One glutamate, set in a helix of the target, takes hydrogen bonds from several residues of a single binder loop. The target is a carrier domain-containing protein from Chloroflexota, possibly just one domain of it, and the binder is a 123-residue nanobody (VHH). All structures here are computed, and every verdict on binding comes from a predicted score for the interface, not from a measurement.

Target sequence: MTTATAMNKTEIRGVLLEALAMIAPEADFAMLTPDANVRETLDIDSFDFLNFLIEVDRILGVETPEADYGRLNSLDEMVAYFGVRVST

Starting nanobody: QVQLQESGGGLVQAGGSLRLSCAASGQTLSGKAVGWFRQAPGKEREFVALIGALENSTYYADSVQGRFTISRDNAETTVYLQMNSLKPEDTAVYYCAAGNRPVALRESEYDYWGQGTQVTVSS

In silico complex, binder last:
């Protein structure tokens, strides 16, 4: 196993997009700007959102408590959230 | 089951370039992360680069960042590693590997491995 090192923002964004594509395979990602609301833009429900977070945890090793869900609306917010937590 | 075969290795002078290919047969690489790993004599195998299956996101070891580029063809049967500005420290057997998930950061998540191709960089 390669030891997890600090990931840059581009790498974290890539993980998030790959996980979203897995969860919402028919979604059109062309409308997903960095500040757009992800759940609204991709039309994913709370079940899909939970599965997305489970996949992100599997990849990055970061659990996301429910209290933090309101901080995870846009890709930019998610990148910032996960960026400070992946290295810890 | 997918089978992987690397090609493109060889001897090159420092500062030179090589392009490695990883060809898949049996199944396509659809849905599978693909990574390149390398092992120098007497050292543990180490991660080099990977490409995600669904969004073509790329990830590189710090030692190769900016010099190596991973890419995938549109048919999802071949993955390439373009290696530029090669250094003697890049000398190793390079392995192509594929996992069953779209992104896999741990070597243990790669279930399918090629036999390896030797890259030798002379000073």
């Amino acid at each position: 196993m390669t030891t997890a090192t600090a990931m840059n923002k581009t790498e974290i964004r890539g993980v998030l997009l790959e996980a979203l594509a897995m969860i919402a395979p028919e979604a059109d990602f062309a409308m997903l700007t960095p500040d757009a609301n992800v759940r609204e833009t991709l039309d994913i429900d709370s079940f899909d959102f939970l599965n997305f977070l489970i996949e992100v945890d599997r990849i990055l090793g970061v659990e996301t408590p429910e209290a933090d869900y309101g901080r995870l609306n846009s890709l930019d917010e998610m990148v910032a959230y996960f960026g400070v937590r992946v290295s810890t | 089951q997918v089978q992987l075969q690397e090609s493109g290795g060889g001897l090159v002078q420092a500062g030179g370039s090589l392009r490695l290919s990883c060809a898949a047969s049996g199944q396509t690489l659809s849905g599978k992360a693909v990574g390149w790993f390398r092992q120098a004599p007497g050292k543990e195998r180490e991660f080099v680069a990977l490409i995600g299956a669904l969004e073509n996101s790329t990830y590189y070891a710090d030692s190769v960042q900016g010099r190596f580029t991973i890419s995938r063809d549109n048919a999802e049967t071949t993955v390439y590693l373009q290696m530029n500005s090669l250094k003697p420290e890049d000398t190793a057997v390079y392995y192509c590997a594929a996992g069953n998930r779209p992104v896999a950061l741990r070597e243990s998540e790669y279930d399918y491995w090629g036999q390896g191709t030797q890259v030798t960089v002379s000073s």

Numbering runs sequentially along each chain, with no antibody scheme applied. The glutamate is target Glu18, held by the nanobody's CDR2, while CDR3 lies against target Met22, Arg58 and Ile59. Both chains have a Glu55, so watch which is meant. Each mutant is made from the best design so far and compared with it.

## Mutant 1: p.Ala53Ser

Binder Ala53, in CDR2, only grazes target Glu18, and serine adds a hydroxyl to it. The mutant scores below the starting design. It has no reliable pose, so no new contacts can be read. Perhaps the hydroxyl disturbs the loop around Glu18.

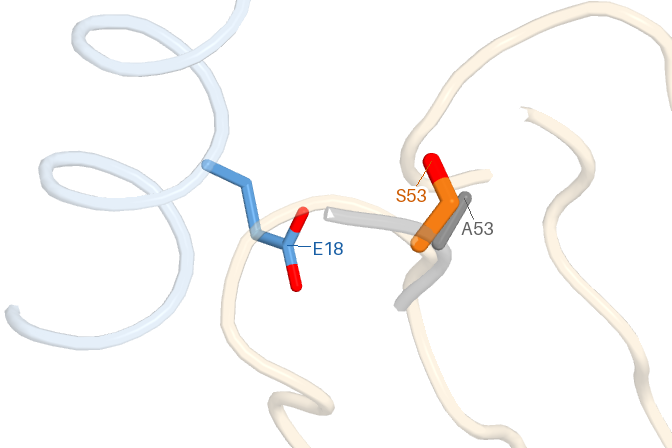
p.Ala53Ser near target Glu18, overlaid on the earlier pose, with the old side chain gray, the new one orange and target residues blue. Only one of the repeated predictions is pictured each time, with dashes for its possible hydrogen bonds; only those that persist from model to model count as bonds in the text.

## Mutant 2: p.Arg106Ser

Binder Arg106, in CDR3, makes marginal contact with target Met1 and Arg58. Swapping it for a small, neutral serine is predicted to destabilize the complex. The placement of the nanobody becomes uncertain, which such faint original contacts do little to explain.

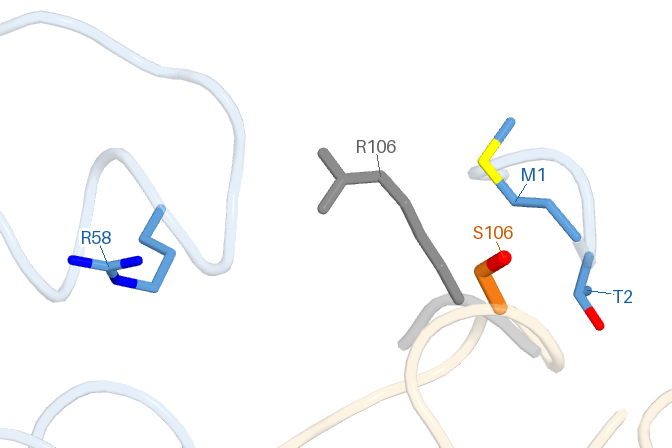
p.Arg106Ser overlaid on the earlier pose, with target Met1, Thr2 and Arg58.

## Mutant 3: p.Ser57Lys

In CDR2, binder Ser57 sits against target Gly14 and Glu18, hydrogen bonding to Glu18 through both backbone and side chain. Lysine brings length and a positive charge. The modelled interaction gets weaker, and no dependable pose emerges. Although lysine could pair with a glutamate, it is probably too long for a spot so close to the helix.

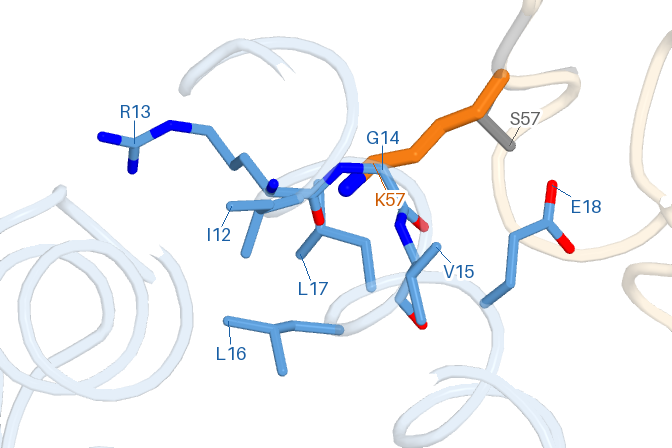
p.Ser57Lys overlaid on the earlier pose, with target residues Ile12 through Glu18.

## Mutant 4: p.Arg106Tyr

Here binder Arg106, with its light touch on target Met1 and Arg58, becomes a large aromatic residue. This mutant is inferior by the score and lacks a trustworthy pose. Since serine also falls short, bulk alone does not seem to be what arginine supplies.

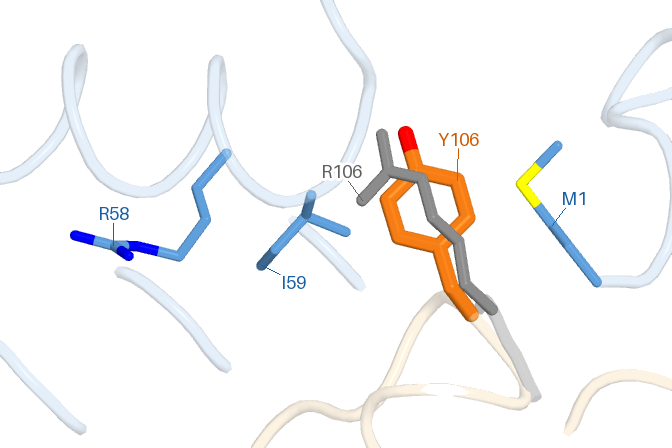
p.Arg106Tyr overlaid on the earlier pose, with target Met1, Arg58 and Ile59.

## Mutant 5: p.Leu105Tyr

Binder Leu105, in CDR3, rests on two hydrophobic target residues, Met7 and Ile59. Tyrosine in its place is predicted to be damaging. The complex is too uncertain to inspect, but a longer, rigid ring with a polar tip may fit this patch less well than leucine.

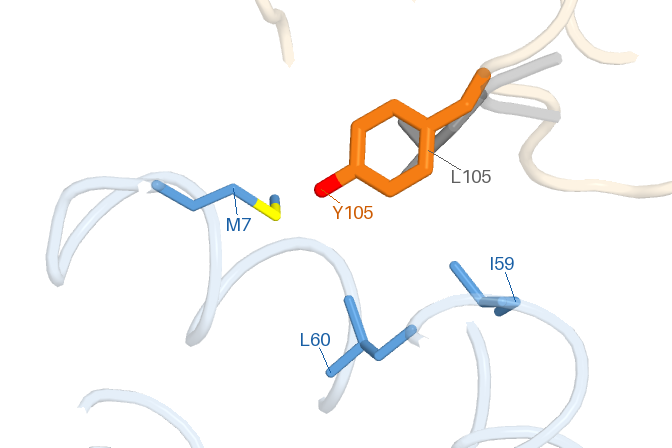
p.Leu105Tyr overlaid on the earlier pose, with target Met7, Ile59 and Leu60.

## Mutant 6: p.Ser57Gly

Glycine removes the side chain of binder Ser57, which lies against target Gly14 and hydrogen bonds to Glu18. The result scores below the starting design, without a convincing pose. Losing the hydroxyl and loosening the loop are both plausible costs. Taken with lysine, this suggests that the position needs a side chain both short and polar.

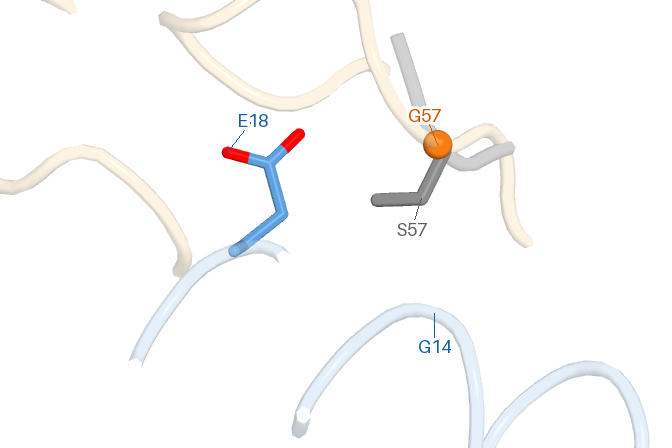
p.Ser57Gly beside target Gly14 and Glu18.

## Mutant 7: p.Arg106Asp

This change reverses the charge of binder Arg106, at the fringe of target Met1 and Arg58. It is predicted to destabilize the complex. No firm pose appears, despite the possible attraction to Arg58. With small, aromatic and acidic replacements all behind, arginine may help shape CDR3 or complement the target's overall negative charge. The starting design remains the best design so far.

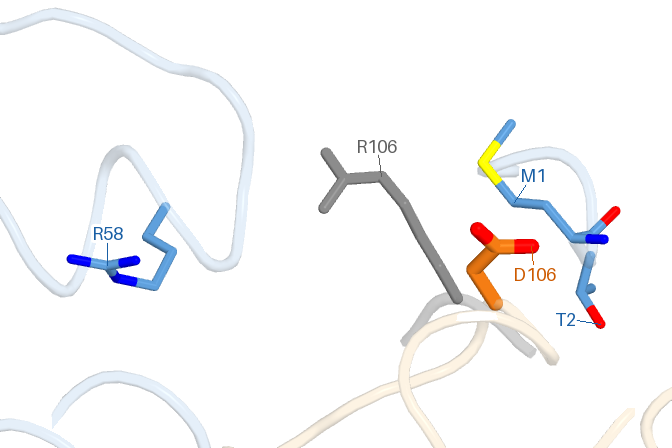
p.Arg106Asp overlaid on the earlier pose, with target Met1, Thr2 and Arg58.

## Mutant 8: p.Arg101His

Binder Arg101, in CDR3, forms a salt bridge with target Glu55, but it also presses against target Arg58, bringing two positive charges together. With histidine here, the modelled interaction gets stronger.

His101 keeps the packing on Arg58, while both the salt bridge and the like-charge contact disappear. Histidine is mostly neutral, so the likely reading is that relief from repulsion outweighs the lost ion pair. The change is carried forward.

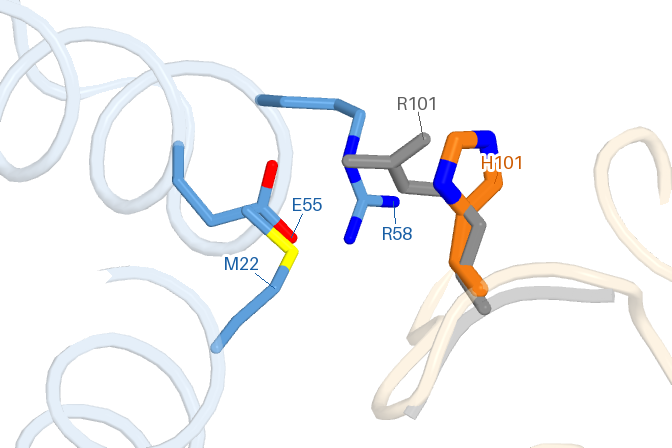
p.Arg101His with target Met22, Glu55 and Arg58.

## Mutant 9: p.His101Asp

Binder His101 leans on target Arg58, and aspartate would offer that arginine an opposite charge. The mutant is inferior by the score to the histidine design, and its pose is unresolved. Target Glu55 is also nearby, so either charge at this position may meet a repelling neighbor. Aspartate also has less surface to pack with.

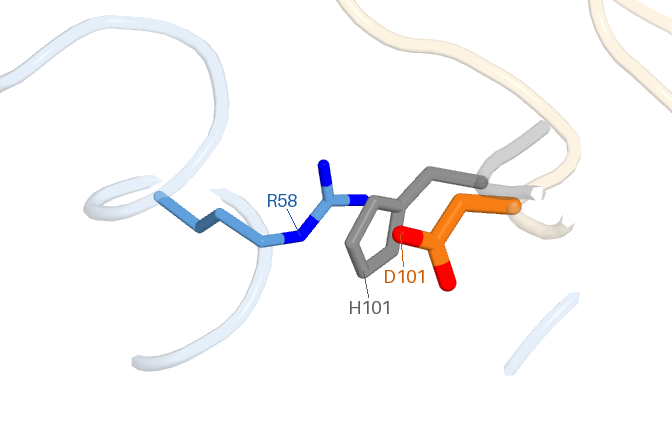
p.His101Asp next to target Arg58.

## Mutant 10: p.Leu54Glu

Binder Leu54, in CDR2, covers target Ala21 and Met22 while its backbone hydrogen bonds to Glu18. Glutamate here is predicted to be highly damaging. No credible pose remains, presumably because the change puts a charge on a nonpolar patch, right beside the negative Glu18.

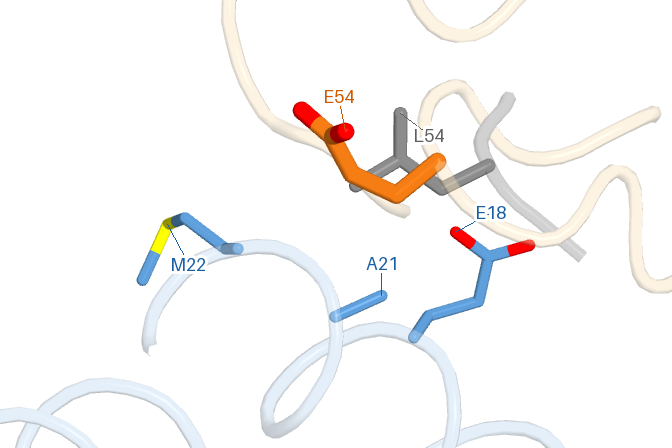
p.Leu54Glu with target Glu18, Ala21 and Met22.

## Mutant 11: p.Ala104Pro

Binder Ala104 has no consistent contact with the target and sits in CDR3 between Val103 and Leu105. The proline mutant scores far below the best design so far and cannot be placed with confidence. Direct contacts do not account for this. Proline restricts the backbone and removes an amide hydrogen, which could displace both hydrophobic neighbors.

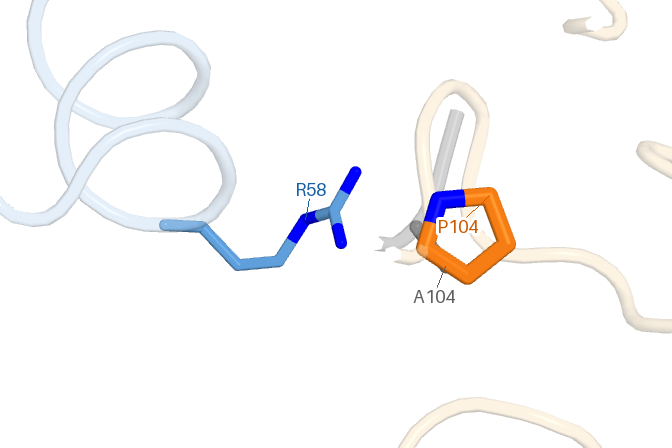
p.Ala104Pro overlaid on the earlier pose, with target Arg58.

## Mutant 12: p.Tyr59Asp

In the best design so far, binder Tyr59 of CDR2 lies across target Met7, Glu11 and Val15, hydrogen bonding to the backbone of the latter two. With aspartate, the modelled interaction gets much weaker, and the pose is no longer well defined. A short acid probably cannot replace the ring's reach or packing, and it brings negative charge toward Glu11.

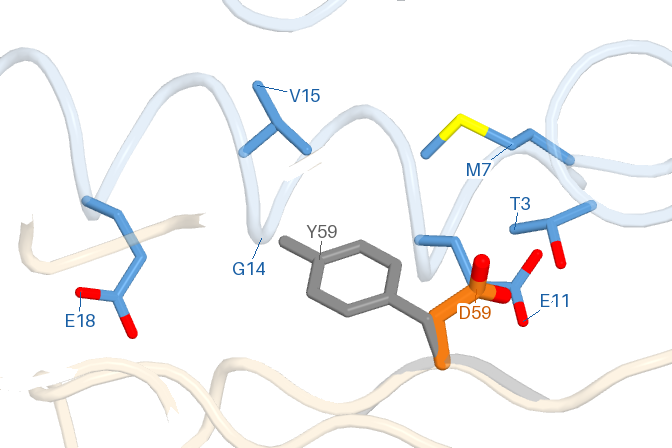
p.Tyr59Asp overlaid on the earlier pose, with target Thr3, Met7, Glu11, Gly14, Val15 and Glu18.

## Mutant 13: p.Pro102Thr

Binder Pro102, in CDR3, nestles against target Met22. Threonine is predicted to be tolerated, scoring about level with the best design so far.

Thr102 merely brushes target Glu18. Elsewhere, binder Glu55 loses its contact with target Phe29, and binder Ser57 loses a hydrogen bond to Glu18. The contacts do not explain why these losses cost so little. With no gain, proline stays.

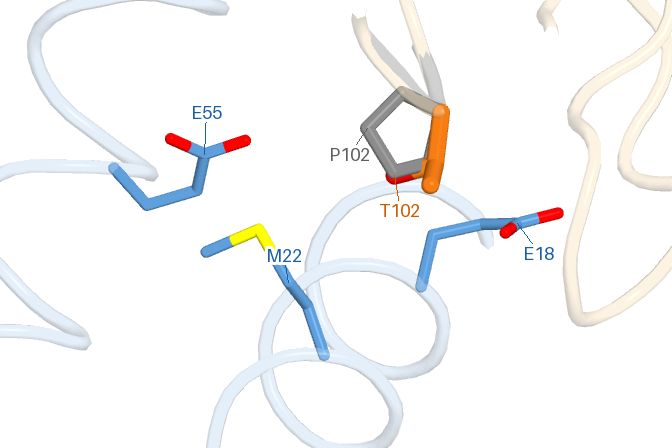
p.Pro102Thr with target Glu18, Met22 and Glu55.

## Mutant 14: p.Val103His

Binder Val103, in CDR3, fits against target Glu18 and Ile59, and its backbone hydrogen bonds to Arg58. Histidine is predicted to destabilize the complex severely. There is no reliable pose, but a larger, polar ring is likely a poor match for a snug space between two target helices.

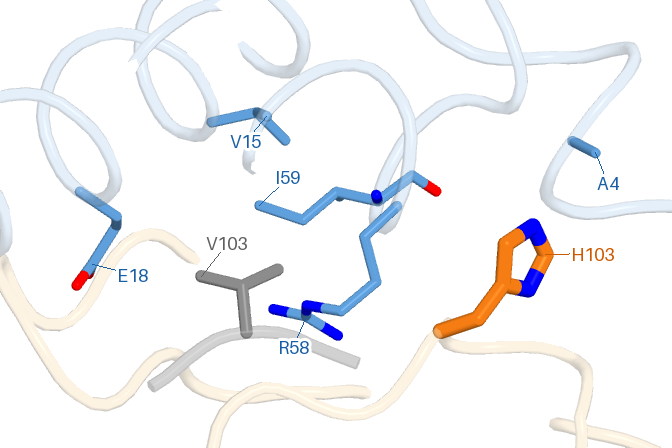
p.Val103His overlaid on the earlier pose, with target Ala4, Val15, Glu18, Arg58 and Ile59.

## Mutant 15: p.Leu54Phe

Binder Leu54, lying over target Ala21 and Met22 with a backbone hydrogen bond to Glu18, now becomes aromatic. This mutant is far superior by the score.

Phe54 keeps the same partners, and the contacts that change are elsewhere. The backbone of binder Ala53 gains a hydrogen bond to target Glu18, His101 gains one to target Arg58, and Pro102 now packs against Glu18. Binder Ser57 gives up a hydrogen bond to the backbone of target Gly14.

A broad ring probably covers the alanine and methionine better and helps both loops settle, which fits the poor showing of glutamate here. Phe54 joins His101 in the best design so far.

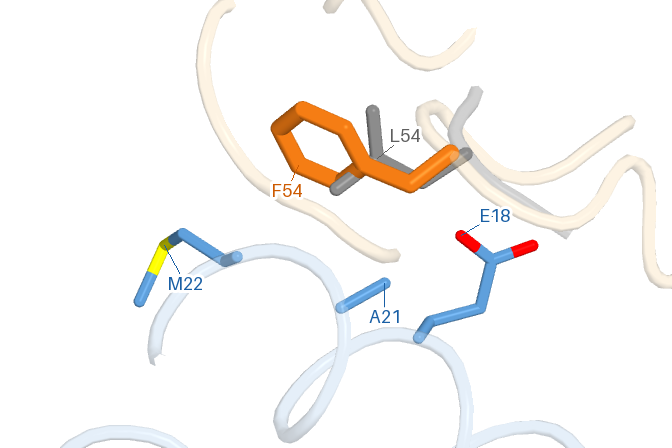
p.Leu54Phe with target Glu18, Ala21 and Met22.

## Mutant 16: p.Glu55Val

The binder's Glu55, in CDR2, stretches along target Leu17, Glu18, Ala21 and Phe29, with a backbone hydrogen bond to Glu18. Valine is shorter and nonpolar. The mutant scores far below the best design so far.

The nanobody adopts a different pose, in which Val55 keeps the backbone bond but contacts target Val15, Glu18 and Ile59. Glutamate's long side chain may help hold the original arrangement, or valine's branching may strain the loop.

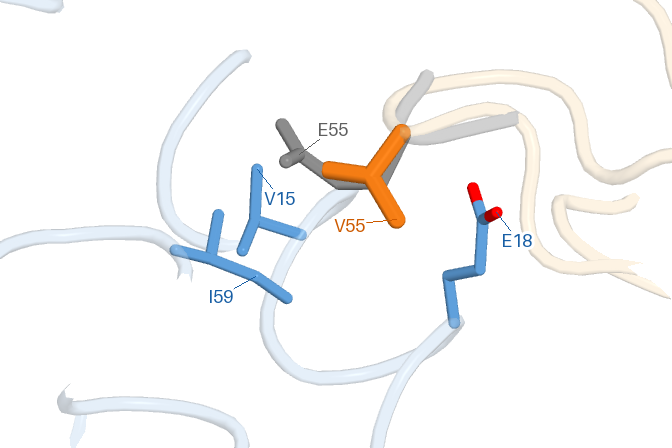
Binder p.Glu55Val with target Val15, Glu18 and Ile59, the old binder overlaid on the new pose.

## Mutant 17: p.Phe54Tyr

Binder Phe54 covers target Ala21 and Met22 and bonds to Glu18 through its backbone. Adding a hydroxyl to the ring is predicted to be advantageous.

Tyr54 makes the same contacts, with no new hydrogen bond to explain the gain. Possibly the ring preserves the packing while the hydroxyl suits a partly exposed edge. The change is kept.

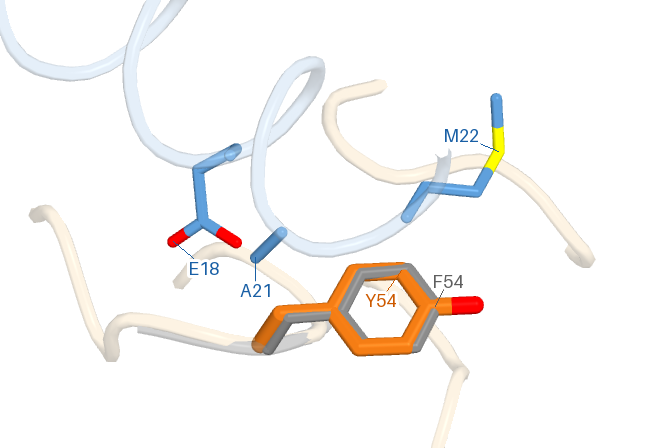
p.Phe54Tyr with target Glu18, Ala21 and Met22.

## What this target wants from a binder

The best design overall is p.Leu54Tyr + p.Arg101His, which scores far above the start and has a confidently predicted interface.

Final nanobody: QVQLQESGGGLVQAGGSLRLSCAASGQTLSGKAVGWFRQAPGKEREFVALIGAYENSTYYADSVQGRFTISRDNAETTVYLQMNSLKPEDTAVYYCAAGNHPVALRESEYDYWGQGTQVTVSS

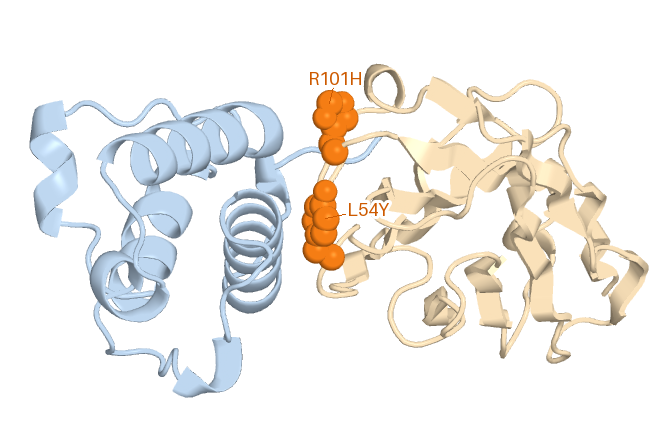
The whole final complex, with the target pale blue, the binder pale orange and the side chains that differ from the start as orange spheres.

The predictions favor a CDR2 that wraps target Glu18 in backbone hydrogen bonds from binder residues 53 to 57, with alanine at 53 and a short, polar serine at 57. Binder position 54 does best with an aromatic ring over target Ala21 and Met22, tyrosine ahead of phenylalanine. Binder Glu55 supplies reach toward target Leu17 and Phe29, and Tyr59 covers target Met7, Glu11 and Val15.

In CDR3, they favor a mostly neutral histidine at 101 against target Arg58, and aliphatic Val103 and Leu105 against target Ile59. Position 102 accepts proline or threonine. Arg106 outscores every replacement tried, and in the final model it hydrogen bonds to the backbone of target Arg58.

The predictions argue against acids at binder positions 54 and 59, either charge at 101, larger polar rings at 103 and 105, valine at 55 and proline at 104. Opposite charge alone is a poor guide on this surface, where fit and backbone hydrogen bonding appear to matter more.